# Shaping a helical minibinder for a Leptospira methyltransferase domain

This site asks a binder to cover greasy side chains while satisfying the polar groups among them. Leucine, methionine and tyrosine share a largely helical surface with an aspartate, an arginine and exposed backbone near the N-terminus. The target is a methyltransferase type 11 domain-containing protein from Leptospira, possibly just one domain of it, and the binder has 76 residues. Nothing here was measured experimentally: all structures and effects on binding are computational predictions.

Target sequence: MPRLSAQANLLKLLLEPYLDSIGYEKEVGTALDAGAGPGVLTSFLMKKNPNLKWMACDISEDMVQYCKLVYPKVDWKVSDVRALDYPDNHFDFIFNSMVLIHIKEPEKALKEFYRVLKPGGKILIHCPNDKSFTGPQVLLDMVAKHATIHPADRFVMEKVPGIMESLGFQLKHRTDFIASNDGNDDKPMVDYPKIHLGMMTGWSMMSFMGHPEGMQDLYSKLQSEYMSNRVKFTIKLETHLYQK

Starting binder: MTKKEIKEVLKEAIENYLNSDLLSENEKKALKFLLKKVEKAPVNKNGEPILSEGGYYLLMYMLEKIEEAVEEAKKQ

Here is the predicted structure of the unmutated complex.
Amino acid sequence: MPRLSAQANLLKLLLEPYLDSIGYEKEVGTALDAGAGPGVLTSFLMKKNPNLKWMACDISEDMVQYCKLVYPKVDWKVSDVRALDYPDNHFDFIFNSMVLIHIKEPEKALKEFYRVLKPGGKILIHCPNDKSFTGPQVLLDMVAKHATIHPADRFVMEKVPGIMESLGFQLKHRTDFIASNDGNDDKPMVDYPKIHLGMMTGWSMMSFMGHPEGMQDLYSKLQSEYMSNRVKFTIKLETHLYQK
Amino acid sequence: MTKKEIKEVLKEAIENYLNSDLLSENEKKALKFLLKKVEKAPVNKNGEPILSEGGYYLLMYMLEKIEEAVEEAKKQ
């Protein structure tokens, strides 16, 4: 299933016009990609603004070793975003994409972003909101089931604005992209809801300690409805710009 | 086919793509890294390599990139 590569390509397509609209190319100084994964978006951001000096981190040692080989111009470090191995007031810009829905205690990460940002520094948070799914009841049941079995808060984006305000961040800009599997409503021809559901199912299958009971059945039912090509489902991809 | 053959089939597939003209230099670096991880990995009872979560993510990501390269080559 080509879902991970399609996700990376979609995220670039969605981010580029947003980055243009907020003047990303005018940012200067040092930047952090916090939880950078395979470094695809890190490389894209670096190419789009050569005036930023990029550092990047991920909790996975394998991911960091890979990125050091493939993207040697970025300063890579193994680090947990909930306890970042960087000094106070260090970065002018932080990018955090597709991370908060995967971690326990996301408020610790948000506190660390505040700590390591310089005064006046900005953070771009880019994340799906699983609470925002629309579609047939079997989809909503699968989303709810996944939220109960996943160790992280899949609905964290509902809480992020309040947490960021309480930390002292100011919301500067926000946009929500509504992704759909029908491709005909002024949106890119990209089936992100299907990609995201495939990733949720893949997470369950990667659990070598057992399949969560009932998840595979719900996924199989949803695949059958999707294959009928008669159901529409949507999800929001939220993009928030905050300033310290 | 024994369960050990899943790991060997995966190794052979990666090696075949490394020797092809279908891949960029970055894709070759990624596959060389992945081949080392697969070669060193112990196997589970199903003969599949046991990898970290990051290693599994990279395996799936790179298999998707290979599939894209093969499909693009078919357009020629």
């Amino acid at each position: 299933m080509p879902r991970l590569s399609a996700q990376a390509n979609l995220l670039k397509l969605l981010l580029e016009p947003y980055l243009d609209s907020i003047g990303y190319e005018k940012e200067v100084g040092t930047a952090l990609d916090a939880g950078a994964g395979p470094g695809v978006l890190t490389s894209f951001l670096m190419k789009k603004n050569p005036n930023l000096k990029w550092m990047a981190c991920d909790i996975s040692e394998d991911m960091v070793q890979y990125c050091k080989l493939v993207y040697p111009k970025v300063d890579w470090k193994v680090s947990d975003v909930r306890a970042l191995d960087y000094p106070d007031n260090h970065f002018d810009f932080i990018f955090n994409s597709m991370v908060l829905i995967h971690i326990k205690e996301p408020e610790k990460a948000l506190k660390e972003f505040y700590r390591v940002l310089k005064p006046g520094g900005k953070i771009l948070i880019h994340c799906p909101n699983d609470k925002s799914f629309t579609g047939p009841q079997v989809l909503l049941d699968m989303v709810a089931k996944h939220a109960t079995i996943h160790p992280a808060d899949r609905f964290v984006m509902e809480k992020v604005p309040g947490i960021m305000e309480s930390l002292g961040f100011q919301l500067k800009h926000r946009t929500d992209f509504i992704a759909s599997n029908d491709g005909n409503d002024d949106k890119p021809m990209v089936d992100y809801p299907k990609i995201h559901l495939g990733m949720m199912t893949g997470w369950s299958m990667m659990s070598f300690m057992g399949h969560p009971e009932g998840m595979q059945d719900l996924y199989s039912k949803l695949q059958s409805e999707y294959m009928s090509n008669r159901v529409k489902f949507t999800i929001k991809l939220e993009t928030h710009l905050y300033q310290k | 086919m024994t369960k050990k053959e899943i790991k060997e089939v995966l190794k052979e597939a990666i090696e075949n793509y490394l020797n092809s003209d279908l891949l960029s230099e970055n894709e070759k670096k990624a596959l060389k890294f992945l081949l080392k991880k697969v070669e060193k990995a112990p196997v589970n009872k199903n003969g599949e390599p046991i990898l970290s979560e990051g290693g599994y993510y990279l395996l799936m990501y790179m298999l998707e990139k290979i599939e894209e390269a093969v499909e693009e080559a078919k357009k020629q």

At the start, binder helix 2 lies against target D62, Q65, Y66 and L69, while helix 3 runs from that patch to the target's N-terminus. Every swap is in the binder, and each mutant is compared with its parent, the best design so far.

## 1. L58K

With L58K, predicted affinity decreases sharply. In the parent, this helix 3 leucine rests against target D62, M63 and Y66, whereas the mutant has no reliable modelled pose. Lysine could in principle pair with the aspartate, but burying its charge beside methionine and tyrosine probably costs too much. The parent stays.

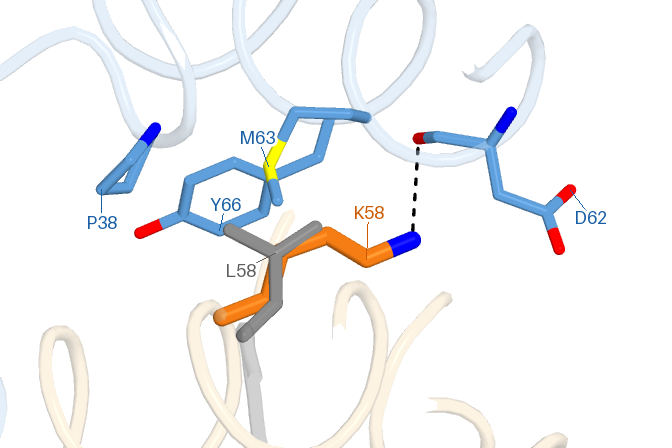
Binder swap L58K beside target P38, D62, M63 and Y66, with the old side chain gray, the new one orange and target residues blue. Dashes in these pictures mark polar contacts in a single prediction; a bond that most other predictions lack is treated as absent in the text.

## 2. K29H and L58E

Combining K29H and L58E gives a mutant that ranks far lower. Binder K29, in helix 2, only grazes target L69 in the parent, and the mutant cannot be placed with confidence. Glutamate at 58 would bring a negative charge close to target D62 and into a mostly nonpolar patch. That makes it the likelier culprit, although the swaps are not separated. Neither is kept.

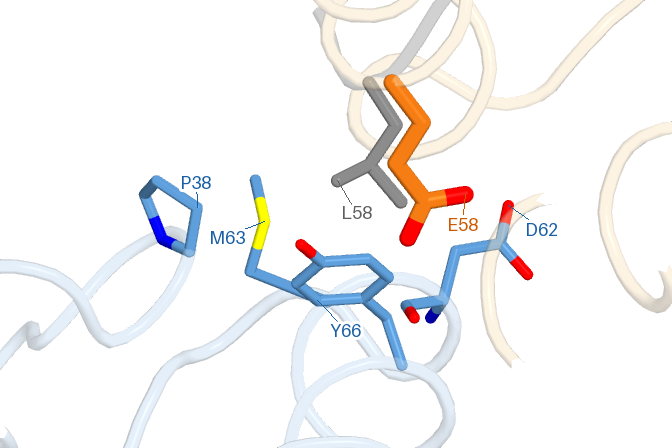
L58E near target P38, D62, M63 and Y66, with the mutant laid onto the parent's pose.

## 3. E64V

Predicted affinity decreases with E64V. Binder E64, in helix 3, lies along target M1 through L4 and hydrogen-bonds to the backbone of R3, L4 and S5. A carboxylate suits the start of a helix, where backbone NH groups lack partners. Valine cannot accept those bonds, which may be why the mutant's pose is uncertain. Glutamate stays.

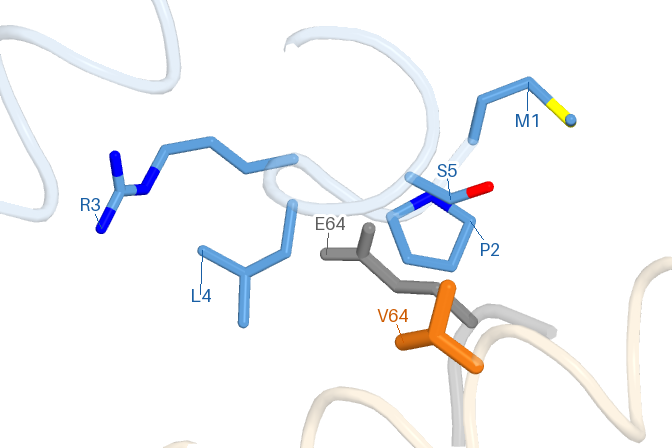
E64V next to target M1, P2, R3, L4 and S5.

## 4. E64P

The E64P mutant ranks far below the parent. It too gives up the side chain that bonds to the target's backbone, and no dependable pose emerges. Proline also tends to kink helices, so distortion of binder helix 3 could explain the larger drop. The swap is discarded.

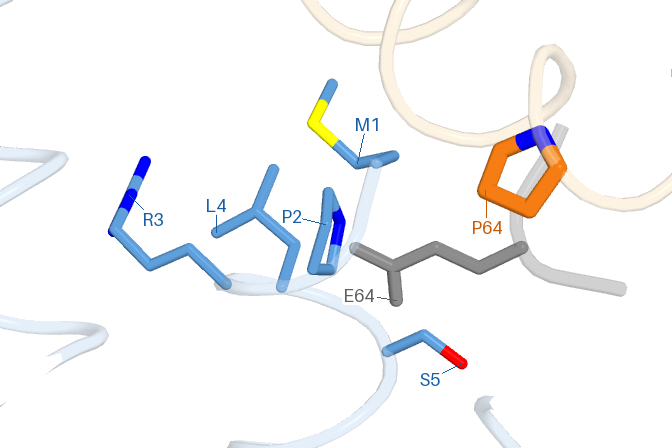
E64P alongside the target's N-terminal residues M1 to S5.

## 5. Y57I and M60E

Together, Y57I and M60E increase predicted affinity. Both sit in helix 3. Binder Y57 touches target L4, P38 and M63, while the smaller isoleucine keeps only M63. At binder position 60, a methionine that just brushes target L4 gives way to a glutamate that rests against it and forms a salt bridge with target R3.

The charge pair could help, as could shedding a bulky ring, but neither swap is tested alone. This mutant becomes the parent.

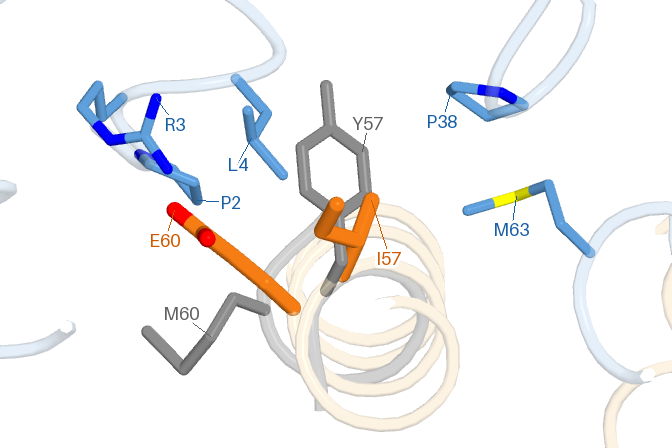
Y57I and M60E among target P2, R3, L4, P38 and M63.

## 6. L58A

L58A brings a large increase in predicted affinity. Where leucine meets target D62, M63 and Y66, alanine contacts only Y66. New contacts appear along helix 2, however: binder N26 reaches target P72, and binder L34 meets target Y66.

The likely explanation is that leucine acts as a spacer, and a methyl group lets both helices settle closer. A tight, nonpolar spot would also account for the results with the long, charged lysine and glutamate. A58 is carried forward.

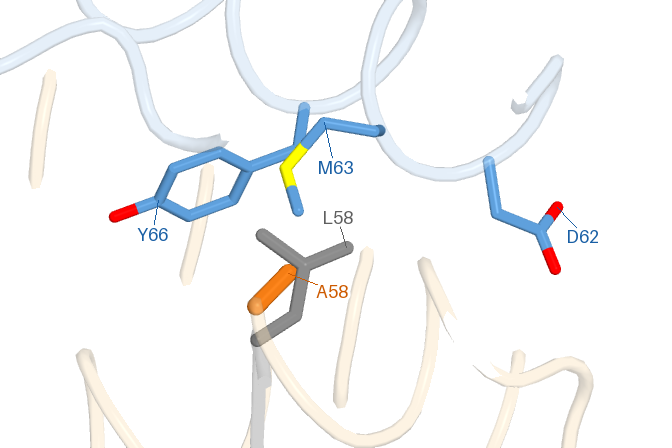
L58A facing target D62, M63 and Y66.

## 7. A30G and E60Q

The mutant carrying A30G and E60Q ranks higher. In helix 2, binder A30 sits against target Y66, whereas glycine only skims Y66, L69 and V70. Binder Q60 loses the salt bridge to target R3 and keeps just a faint contact with L4. Elsewhere, binder F33 gains contact with target D62 and binder Y61 with target S5, while binder E64 loses a hydrogen bond to S5.

Removing the methyl may ease the fit around target Y66, though the credit cannot be divided between the swaps. The salt bridge is evidently dispensable in this setting. Both swaps enter the parent.

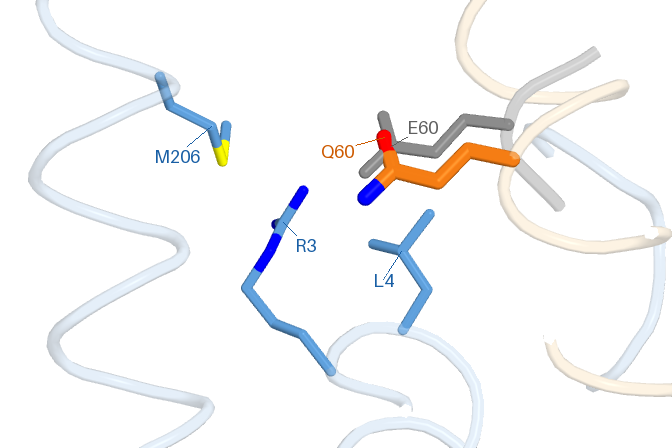
E60Q with target R3, L4 and M206.

## 8. N26Y and G55A

Predicted affinity is essentially unchanged by N26Y with G55A. At position 26 in helix 2, tyrosine touches the same target residues as asparagine, V70 and P72. In helix 3, A55 firms up glycine's marginal contact with target D62. Binder I57 also gains target P38, while binder F33 loses D62. These small trades seem to even out, and the parent is retained.

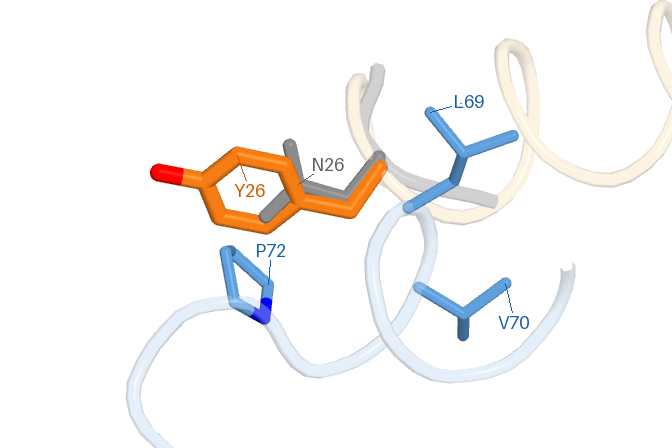
N26Y by target L69, V70 and P72.

## 9. F33A and M62F

Pairing F33A with M62F decreases predicted affinity steeply. Binder F33 spreads its ring from helix 2 across target D62, Q65, Y66 and L69, and binder M62 in helix 3 leans on Y66. The mutant yields no trustworthy pose. Alanine would leave much of that surface uncovered, and a rigid phenylalanine may crowd the tyrosine where flexible methionine fits. Either could be responsible, and both are dropped.

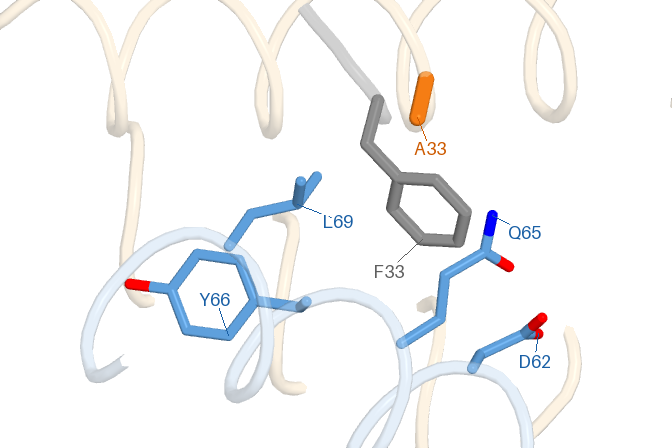
F33A opposite target D62, Q65, Y66 and L69.

## 10. G55A and Y61L

With G55A and Y61L, the mutant ranks about level with the parent. Binder A55 again meets target D62. In helix 3, Y61 covers target L4, S5 and V40, while leucine keeps L4 and exchanges the others for P38. A hydrogen bond to target S5 is gained by binder E64 and lost by binder E68. Leucine appears to be an adequate nonpolar substitute, but the parent stays.

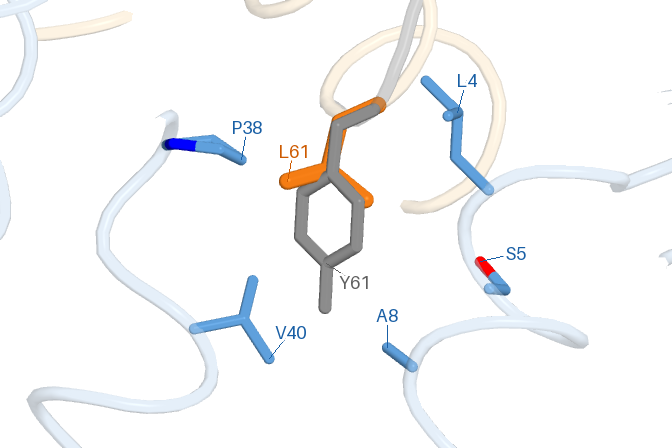
Y61L amid target L4, S5, A8, P38 and V40.

## 11. K32E

K32E makes no appreciable difference to predicted affinity. Neither lysine nor glutamate at this helix 2 position holds a persistent contact with the target, which probably explains why reversing the charge matters so little. The swap is not kept.

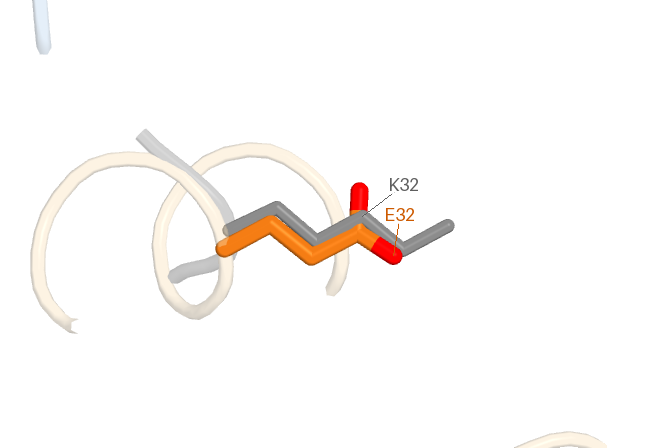
K32E, with no target residue close enough to be drawn.

## 12. L18A and Y61L

The combination of L18A and Y61L ranks much like the parent. Binder position 18, in helix 1, makes no lasting target contact with either side chain. Binder L61 again touches target L4 and P38, binder E64 gains a hydrogen bond to target S5, and binder F33 loses target D62. The interface seems to shift without net benefit, so the parent stands.

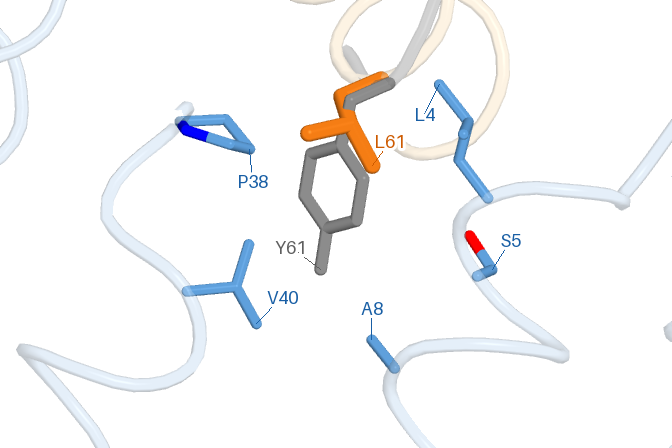
Y61L in the L18A mutant, near target L4, S5, A8, P38 and V40.

## 13. P42K and Y61L

Predicted affinity holds roughly steady with P42K and Y61L. Binder position 42 lies in a loop, and neither proline nor lysine engages the target consistently. This time binder L61 contacts target L4, S5 and P38. Similar outcomes with three different partner swaps suggest that position 61 can do without an aromatic ring. The parent is unchanged.

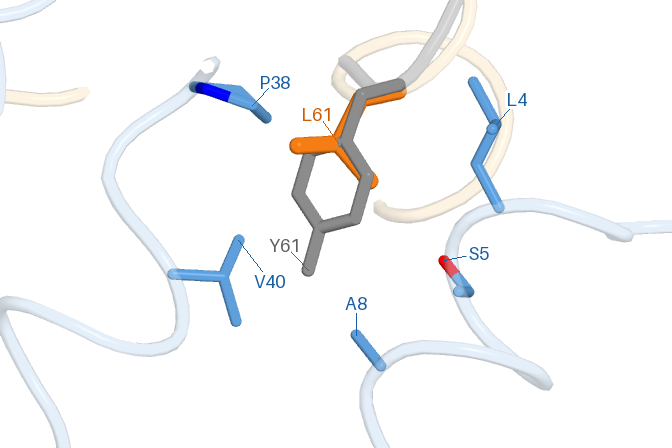
Y61L in the P42K mutant, near target L4, S5, A8, P38 and V40.

## 14. A58F and M62L

A58F together with M62L ranks far lower. In the parent, binder A58 nestles against target M63 and Y66, and binder M62 also touches Y66. The mutant's placement is unreliable. A phenyl ring probably overfills a spot where even leucine fares worse than alanine, although branching at binder position 62 may contribute. Neither swap is adopted.

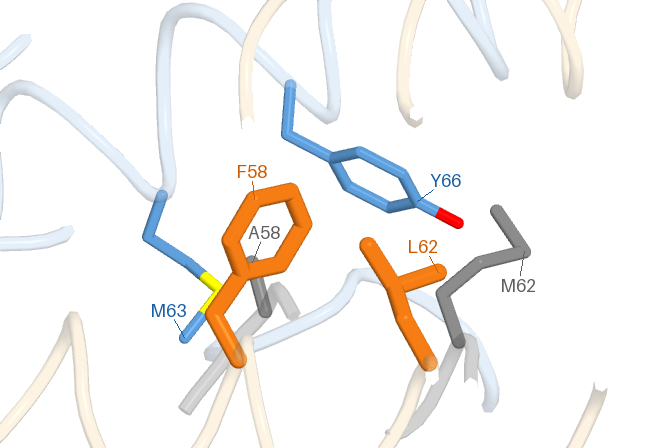
A58F and M62L beside target M63 and Y66.

## 15. G54T

Predicted affinity decreases greatly with G54T. Binder G54, in helix 3, makes only glancing contact with target S60 and M63, while threonine presses against both. Binder Y61 also gains target P38, and binder E64 gains contact with target S5. These added contacts do not explain the drop. Possibly the branched side chain strains the helix or buries an unpaired hydroxyl. Glycine stays.

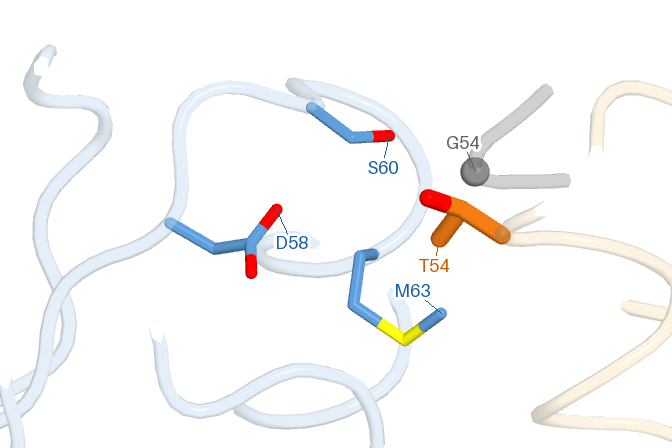
G54T close to target D58, S60 and M63.

## The resulting design

The best design is mutant 7, which differs from the start by A30G, Y57I, L58A and M60Q. It ranks far higher than the starting binder, and its interface is predicted with confidence.

Final binder: MTKKEIKEVLKEAIENYLNSDLLSENEKKGLKFLLKKVEKAPVNKNGEPILSEGGYIALQYMLEKIEEAVEEAKKQ

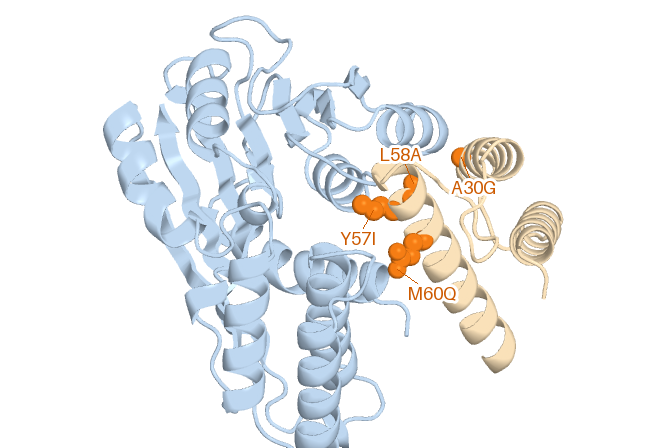
The whole final complex, with the target pale blue, the binder pale orange and side chains that differ from the start as orange spheres.

## What this target wants

The predictions favor a close fit around target M63 and Y66, with small binder residues at the tightest points. Alanine at 58 is the clearest gain, and glycine is preferred to threonine at 54. Binder G30 and I57 fit this pattern, though each arrives with a second swap.

Around them, the favored design supplies nonpolar cover. Binder F33 spans target D62, Q65, Y66 and L69, binder L34 and M62 flank target Y66, and either tyrosine or leucine at binder position 61 covers target L4.

Among polar contacts, the predictions most clearly favor binder E64, whose carboxylate meets the backbone of target R3, L4 and S5. Binder K37 and S52 pair with target D62, and binder E68 with target S5, although these three are never swapped. A salt bridge to target R3 appears optional.

The computed results argue against charge or bulk at binder position 58, threonine at 54, valine or proline at 64, and F33A combined with M62F. Mutants with swaps away from the interface, at 18, 32 and 42, show no predicted gain.